Side-chain replacements in an antibody Fv against PqqD

The target is PqqD, the peptide chaperone of pyrroloquinoline quinone biosynthesis, from a Deltaproteobacteria bacterium. Its site spans helices, short strands and loops, mixing charged side chains with hydrophobic ones.

Target sequence: MIPATGKPSLAPKARLRFDRISGGDMLLYPERGLALNGTAASILKLCDGDRTVEGIVGELHREYLDRTDDDVRHEVSEFLEDLLKRGLLRVLG

Starting Fv: VH: QVQLVQSGAEVKKPGASVKLSCKASGYSLRHSLINWVRQAPGQGLEWIGRIDLESGDTSYAQKFQGRATLTADESTSTAYMELSSLRSEDTAVYFCARSSALTSDPYFDYWGQGTLVTVSS VL: DIQMTQSPSSLSASVGDRVTITCRASQSIDYDLNWYQQKPGKAPKLLIYAADYLQSGVPSRFSGSGSGTDFTLTISSLQPEDFATYYCQQDYDDVFTFGQGTKVEIK

In silico complex, binder last:
């Protein structure tokens, strides 16, 4: 469980890349790739090691005003937990 | 937490159709696929198809193409499956299962309780 | 549609045994293979995703391995609660097929 005060960033083996052919973002790591939708890519672009999870949720909520803060938090947490389990994310703080 | 609540048991005659529902409750998960999987008595799991709740895009197993129709109502977070031209071998428990559409890895992390459909003369 | 073939169809084992179940795909599916556990009268439960990642809340005695066409689910020390049927399932393409299942019975 990633705390709201945690400061996520990509693991050193992982890189976010925009793929001009598909028109979408990819999370690349050795031997594997994971295609991302626009929301997932936006979340990862905010994972800079300085922003907290709470801060990331707040920034994304401005893009999804038709959703509650709790809905945005759940999606962010679900996504970040999955990446943490894959070893593609690290959390400072 | 996401919970998937399915409609109640159905008894149908051969040749009829059935329409089942699967409502996601708890958090509103905008980026979801709803998968439909059936299991005949004493048999294994058989994937039928899936629908993207946001876009309405669908995909079906070849066996069900033309007989199964998946629809969704994003505003109520409800997916529907209609199966036509029912036969006795369609007797099964029908599950819905959620996967995330955020990435290209759509494993089924939440499952409904299942709906029994019995097809008999 | 991609065919998934599990082996064995059933097995019996004692508490504490190491159990291995295999799954073969009819074409390469890279790492896009999931494992589910199902107990009688219940919905399936995700155990392993993307060949070898353990789902939250799943005991560490479960592990997955493989890539391409050949995949393995291992239970390192079988427990009484592991009596169930196990299914592999691919999500490589848009048609998410299951294997036929492997029933594990505890002696």

All structures and outcomes here come from comparing computed models of the interface, and none is measured. Binder residues carry HC (heavy chain) or LC (light chain) and are numbered sequentially along each chain, without an antibody numbering scheme. Unprefixed residues belong to the target. Each step modifies the parent, meaning the best design so far.

Step 1. The HC receives R to T at position 30 and H to N at 31 in CDR-H1, plus D to N at 109 in CDR-H3. The arginine lies against Y64 and R67, the histidine hydrogen-bonds to N37 and T39, and the aspartate sits near E78. Applied to this binder, the set is predicted to be strongly detrimental. The variant cannot be placed reliably, so contacts offer no explanation.

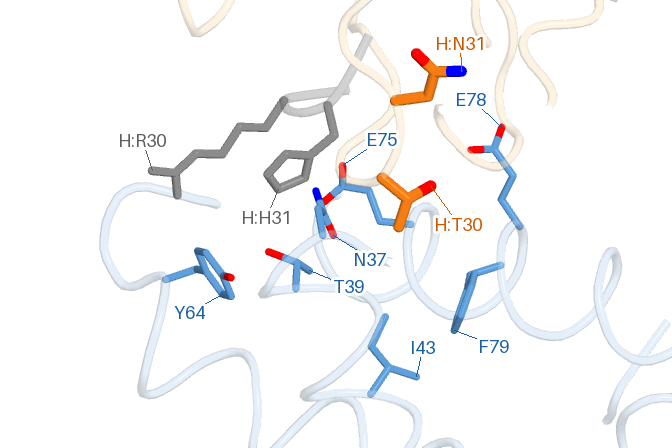
HC R to T at 30 and H to N at 31 are overlaid on the parent's pose near N37, T39 and Y64, with old side chains gray, new ones orange and target residues blue. Throughout, dashed lines are the polar contacts of just the one model drawn; some don't hold up in repeat predictions, and the text doesn't count them.

Step 2. The replacements are S to G at HC position 100, which grazes E78, and S to V at LC position 56, which hydrogen-bonds to K85. They are likely a major setback. No dependable pose emerges, though valine's missing hydroxyl and glycine's flexibility could both contribute.

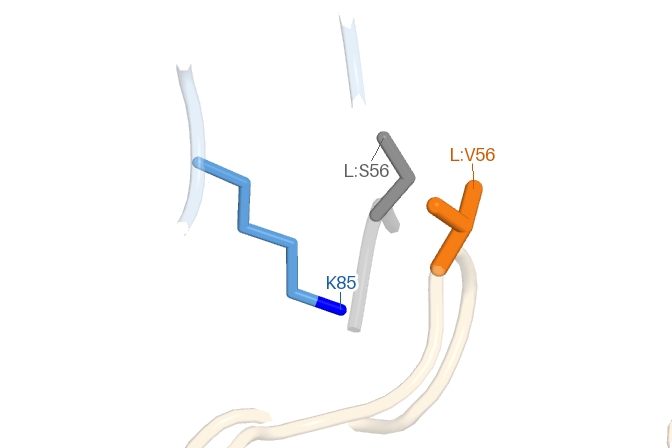
LC S to V at 56 is shown with K85.

Step 3. Under evaluation are S to L at HC position 104, which hydrogen-bonds to the A35 backbone, and Y to R at LC position 31, which rests against R32. The result is a much looser predicted binder. Its placement is uncertain, but leucine cannot make a side-chain hydrogen bond, and arginine may repel R32.

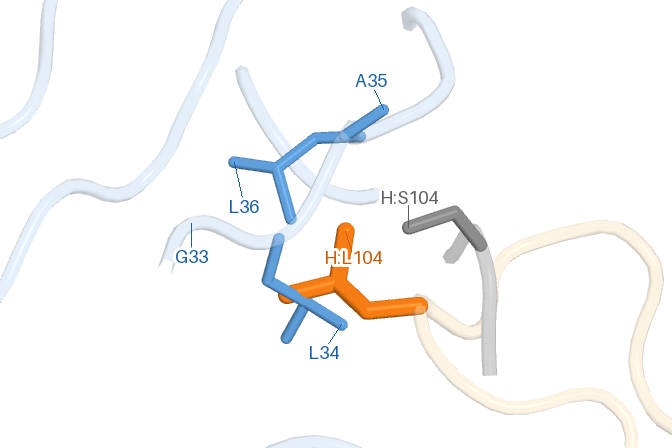
HC S to L at 104 is overlaid on the parent's pose beside L34, A35 and L36.

Step 4. HC R to T at position 30, beside Y64 and R67, is paired with HC S to N at 104, beside A35. The pair is predicted to be detrimental to binding. Without a trustworthy pose, the cause stays open.

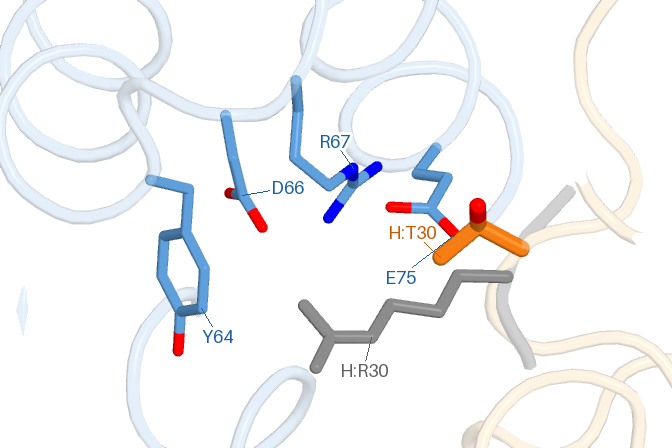
HC R to T at 30 is shown with Y64, R67 and E75.

Step 5. The replacements are HC H to N at position 31, HC D to E at 105, and LC D to N at 52. The histidine bonds to N37 and T39, while the aspartates form salt bridges with R86 and R32, respectively. This is likely an improvement, and the variant becomes the parent. HC N31 keeps the histidine's partners and adds a hydrogen bond to E75. The longer HC E105 touches L34 and reaches both arginines, perhaps compensating as LC N52 lets go of R32.

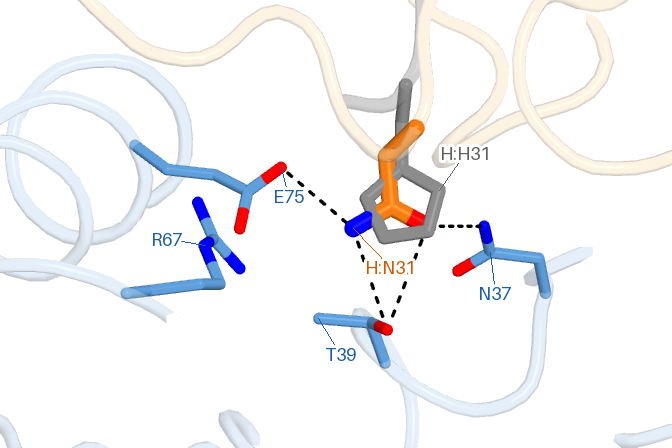
HC H to N at 31 is shown with N37, T39 and E75.

Step 6. Here HC S to N at position 104, bonded to A35, is evaluated with LC D to S at 32, which only brushes R32. The result is a much tighter predicted binder, and both replacements carry forward. HC N104 preserves the A35 contacts, and LC S32 makes no lasting contact. LC A50 and LC N52 gain hydrogen bonds to R32, so the benefit may be indirect.

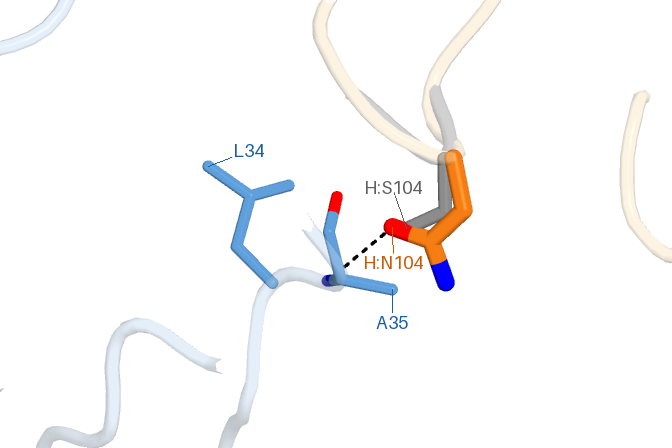
HC S to N at 104 is shown with L34 and A35.

Step 7. HC R to Y at position 30 accompanies HC R to K at 98 and LC Y to E at 31. The old residues respectively contact Y64 and R67, graze E78, and lean on R32. The set is predicted to be very harmful to binding. LC E31 gains a salt bridge with R32 and HC Y30 reaches N37 and E75, but HC N31 loses its E75 bond and HC N104 its backbone pairing with A35. These losses may outweigh the gains.

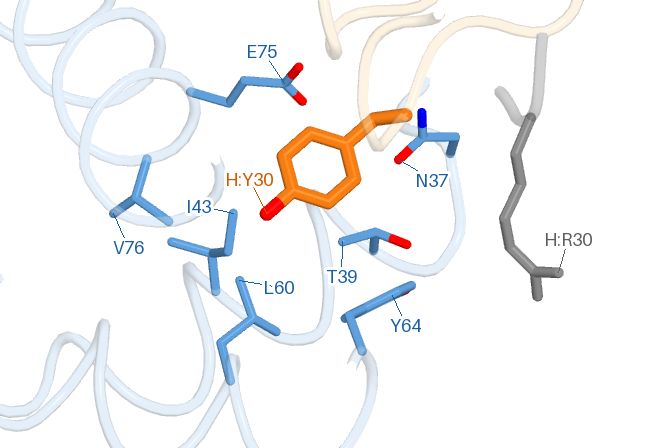
HC R to Y at 30 is shown with N37, Y64 and E75, the parent overlaid on the new pose.

Step 8. The replacements are HC L to Y at position 102, HC Y to I at 110, and LC Y to L at 53. The leucine nestles among T39, A40, E75 and F79, HC Y110 bonds to E78, and LC Y53 touches R32 and R86. This is likely a severe setback. HC Y102 bonds to E75 and E78, but the pose shifts, HC I110 disengages, and HC N31 loses its bonds to N37 and T39. The ring may be too bulky for the leucine's niche.

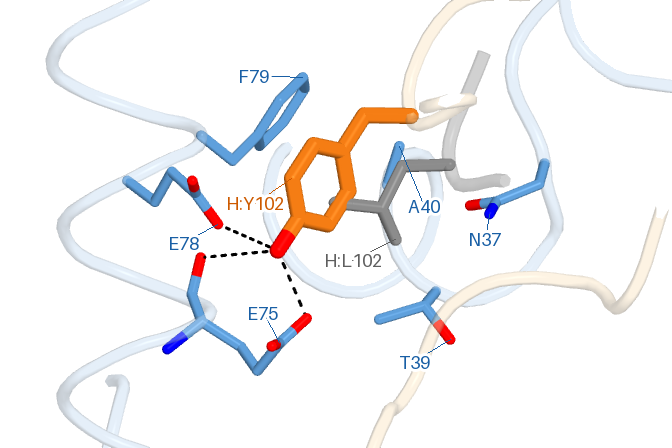
HC L to Y at 102 is shown with A40, E75, E78 and F79.

Step 9. The test is R to A at HC position 98, which skims E78, with Y to W at HC position 107, which skims D82 and R86. The modelled binder is far looser than the parent. No reliable pose is found; the old residues may help shape CDR-H3.

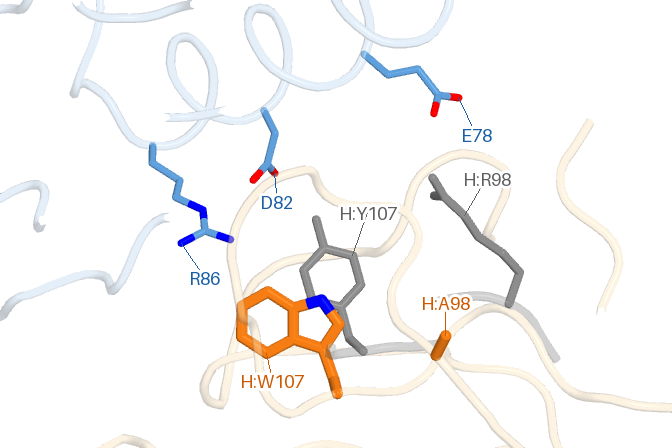
HC R to A at 98 and Y to W at 107 are shown with E78, D82 and R86.

Step 10. HC S to A at position 99, HC F to M at 108, and LC D to S at 93 replace residues without stable target contacts. Together they are predicted to be highly detrimental. The new residues also stay clear of the target, yet HC N31 loses its bonds to N37 and T39, and HC N104 its side-chain bond to A35. Altered support for the loops is a plausible cause.

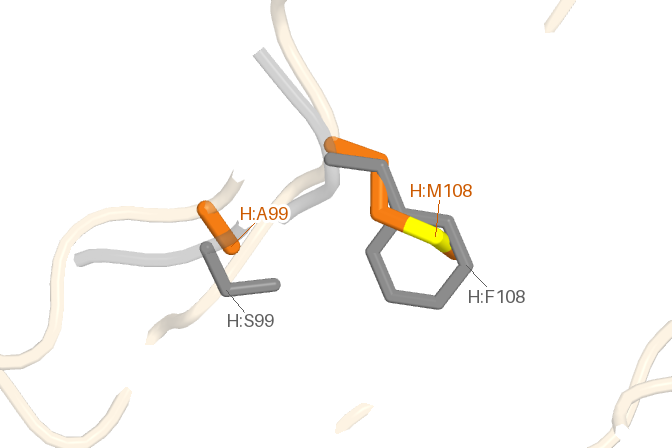
HC S to A at 99 and F to M at 108 are shown, with no target residue close enough to draw.

Step 11. HC R to T at position 30, against Y64 and R67, joins HC L to Y at 33, which has no persistent target contact. This is likely an improvement, and both enter the parent. HC T30 still touches R67 and now bonds to E75, HC S28 gains a bond to D71, and HC Y33 stays off the target. Removing positive charge beside R67 may help, but the threonine also appears in steps 1 and 4, so context evidently matters.

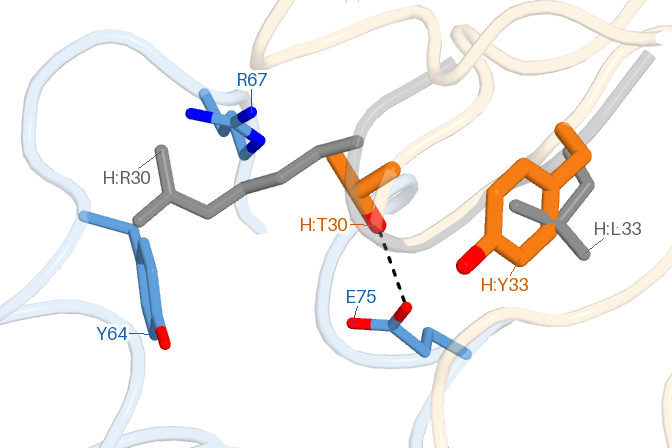
HC R to T at 30 and L to Y at 33 are shown with Y64, R67 and E75.

Step 12. Under evaluation in the HC are S to L at position 28, T to S at 103, and E to D at 105. The serine bonds to D71, the threonine touches L34 and F79, and the glutamate touches L34 and pairs with R86. Predicted binding is much looser. The pose is unresolved, though the set removes a bonding hydroxyl and trims the side chains beside L34.

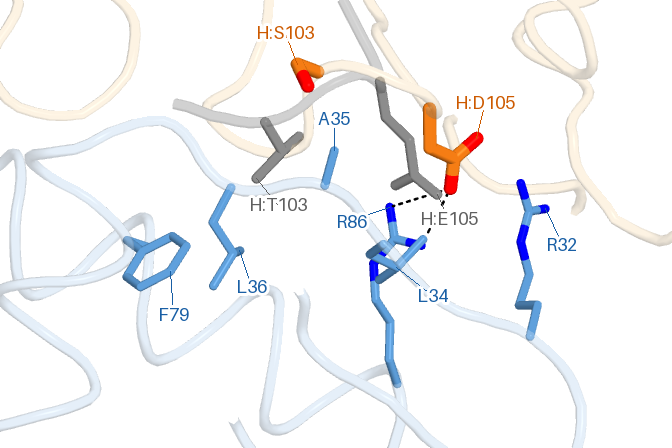
HC T to S at 103 and E to D at 105 are shown with L34, F79 and R86.

Step 13. HC L to Y at position 102, in the niche by A40 and F79, comes with HC Y to R at 110, which bonds to and lies against E78. The pair is predicted to impair binding greatly. HC Y102 bonds to E75, but HC T103 loses F79, and HC R110 hardly reaches E78 despite its opposite charge. Crowding is again plausible, although both this step and step 8 also remove HC Y110.

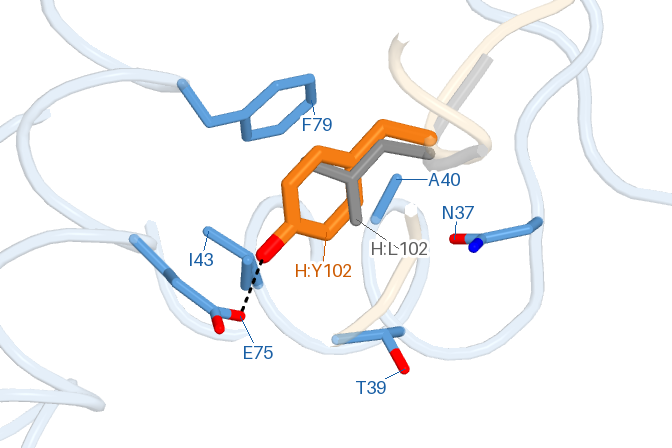
HC L to Y at 102 is shown with T39, A40, E75 and F79.

Step 14. The LC receives Y to F at position 31, against R32, and Y to L at framework position 49, which bonds to D82 and K85 and touches R86. This is likely a setback. LC F31 retains its contact, whereas LC L49 only brushes D82 and R86, suggesting that the lost ring and hydroxyl at 49 matter more.

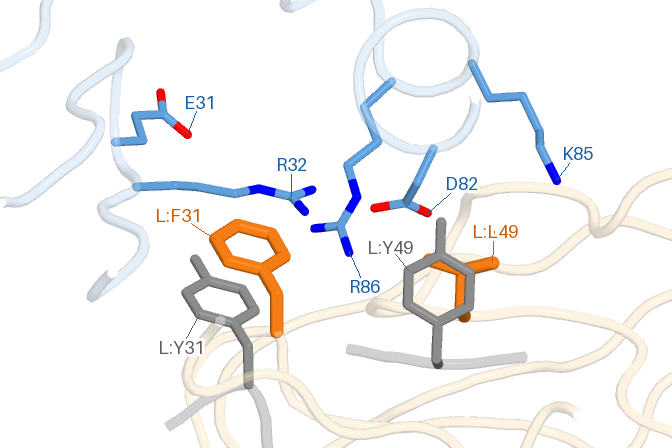
LC Y to F at 31 and Y to L at 49 are shown with R32, D82, K85 and R86.

Step 15. The test is HC Y to L at position 27, which lies against D70 and H74, with HC N to A at 104, which bonds to A35. The result is a far looser predicted binder. HC L27 disengages, HC A104 keeps only its backbone pairing, and HC S28 and HC T30 lose their bonds to D71 and E75. Both loops appear less well anchored.

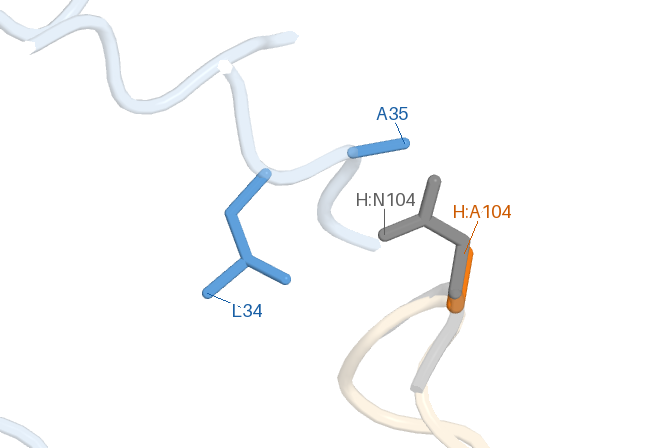
HC N to A at 104 is shown with L34 and A35.

Step 16. The replacements are HC N to I at position 31, HC Y to R at 107, and LC Y to F at 49. The asparagine bonds to N37, T39 and E75, HC Y107 grazes D82, and LC Y49 bonds to D82 and K85. The set is predicted to be strongly detrimental. HC I31 and LC F49 lack the polar groups for those bonds. HC R107 pairs with D82 but approaches R86, which may offset that gain.

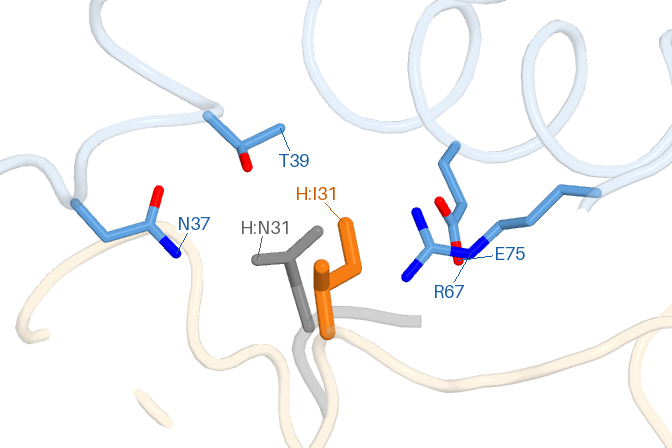
HC N to I at 31 is shown with N37, T39 and E75.

Step 17. HC Y to F at position 27, against D70 and H74, accompanies HC T to Y at 103, against L34 and F79. This is likely a large setback. HC Y103 adds L36 and a bond to D82, but HC F27 scarcely touches H74, and HC S28 loses its bonds to D71. As in step 15, replacing HC Y27 may loosen CDR-H1.

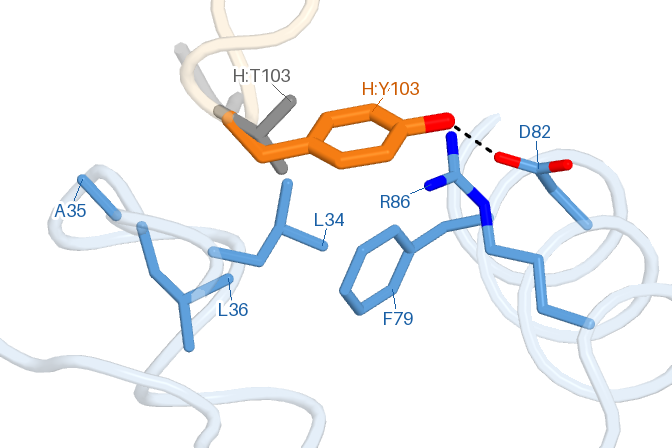
HC T to Y at 103 is shown with L34, L36, F79 and D82.

Step 18. Under evaluation are HC T to R at position 30, which touches R67 and bonds to E75, and HC L to M at 102, among T39, A40, E75 and F79. Modelled binding is much looser. HC M102 extends to I43, but HC R30 forfeits the E75 bond and restores positive charge beside R67, a possible source of the penalty.

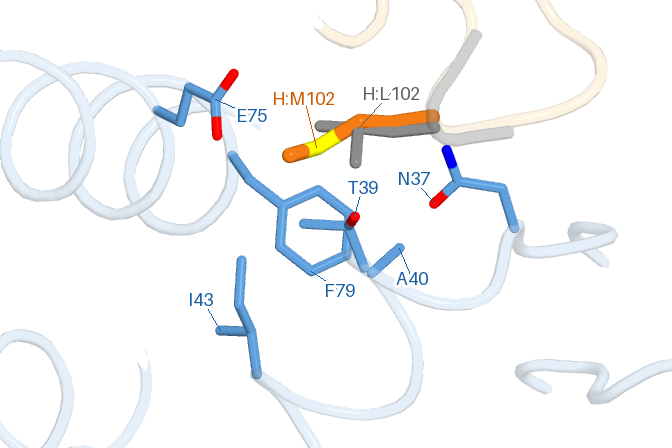
HC L to M at 102 is shown with A40, I43 and F79.

The best design comes from step 11 and carries the replacements of steps 5, 6 and 11. Its interface is modelled with confidence, and it is predicted to bind far better than the starting Fv.

Final Fv: VH: QVQLVQSGAEVKKPGASVKLSCKASGYSLTNSYINWVRQAPGQGLEWIGRIDLESGDTSYAQKFQGRATLTADESTSTAYMELSSLRSEDTAVYFCARSSALTNEPYFDYWGQGTLVTVSS VL: DIQMTQSPSSLSASVGDRVTITCRASQSIDYSLNWYQQKPGKAPKLLIYAANYLQSGVPSRFSGSGSGTDFTLTISSLQPEDFATYYCQQDYDDVFTFGQGTKVEIK

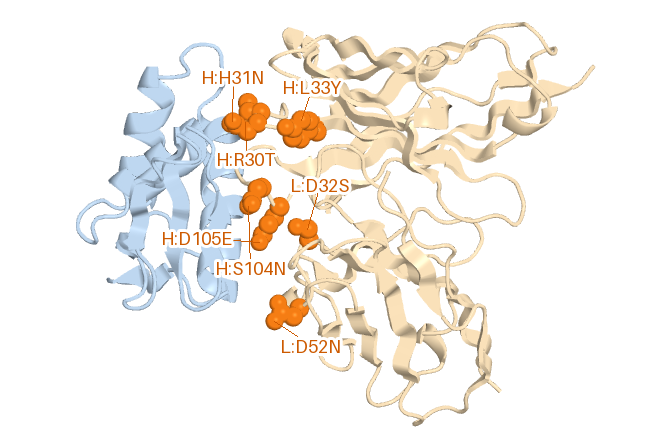
The final complex shows the target in pale blue, the binder in pale orange and the changed side chains as orange spheres.

Because every step combines replacements, preferences at single positions remain inferences. In CDR-H3, the predictions favor leucine at HC 102 against A40 and F79, threonine at HC 103 against L34, and a small polar side chain at HC 104 for the A35 backbone. Glutamate at HC 105 suits R86, and tyrosine at HC 110 suits E78. In CDR-H1, they favor tyrosine at HC 27 against D70 and H74, followed by compact hydrogen-bonding residues at HC 28, 30 and 31 for D71, E75, N37 and T39. On the LC, they favor tyrosine at 49 for D82 and K85, and neutral polar residues at 32 and 52 near R32.

The predictions argue against positive charge beside R32, R67 or R86, extra bulk at HC 102 and 103, and hydrophobic replacements for hydrogen-bonding side chains. They also counsel care with residues behind the loops, and with any new contact gained at the expense of the existing hydrogen-bond network.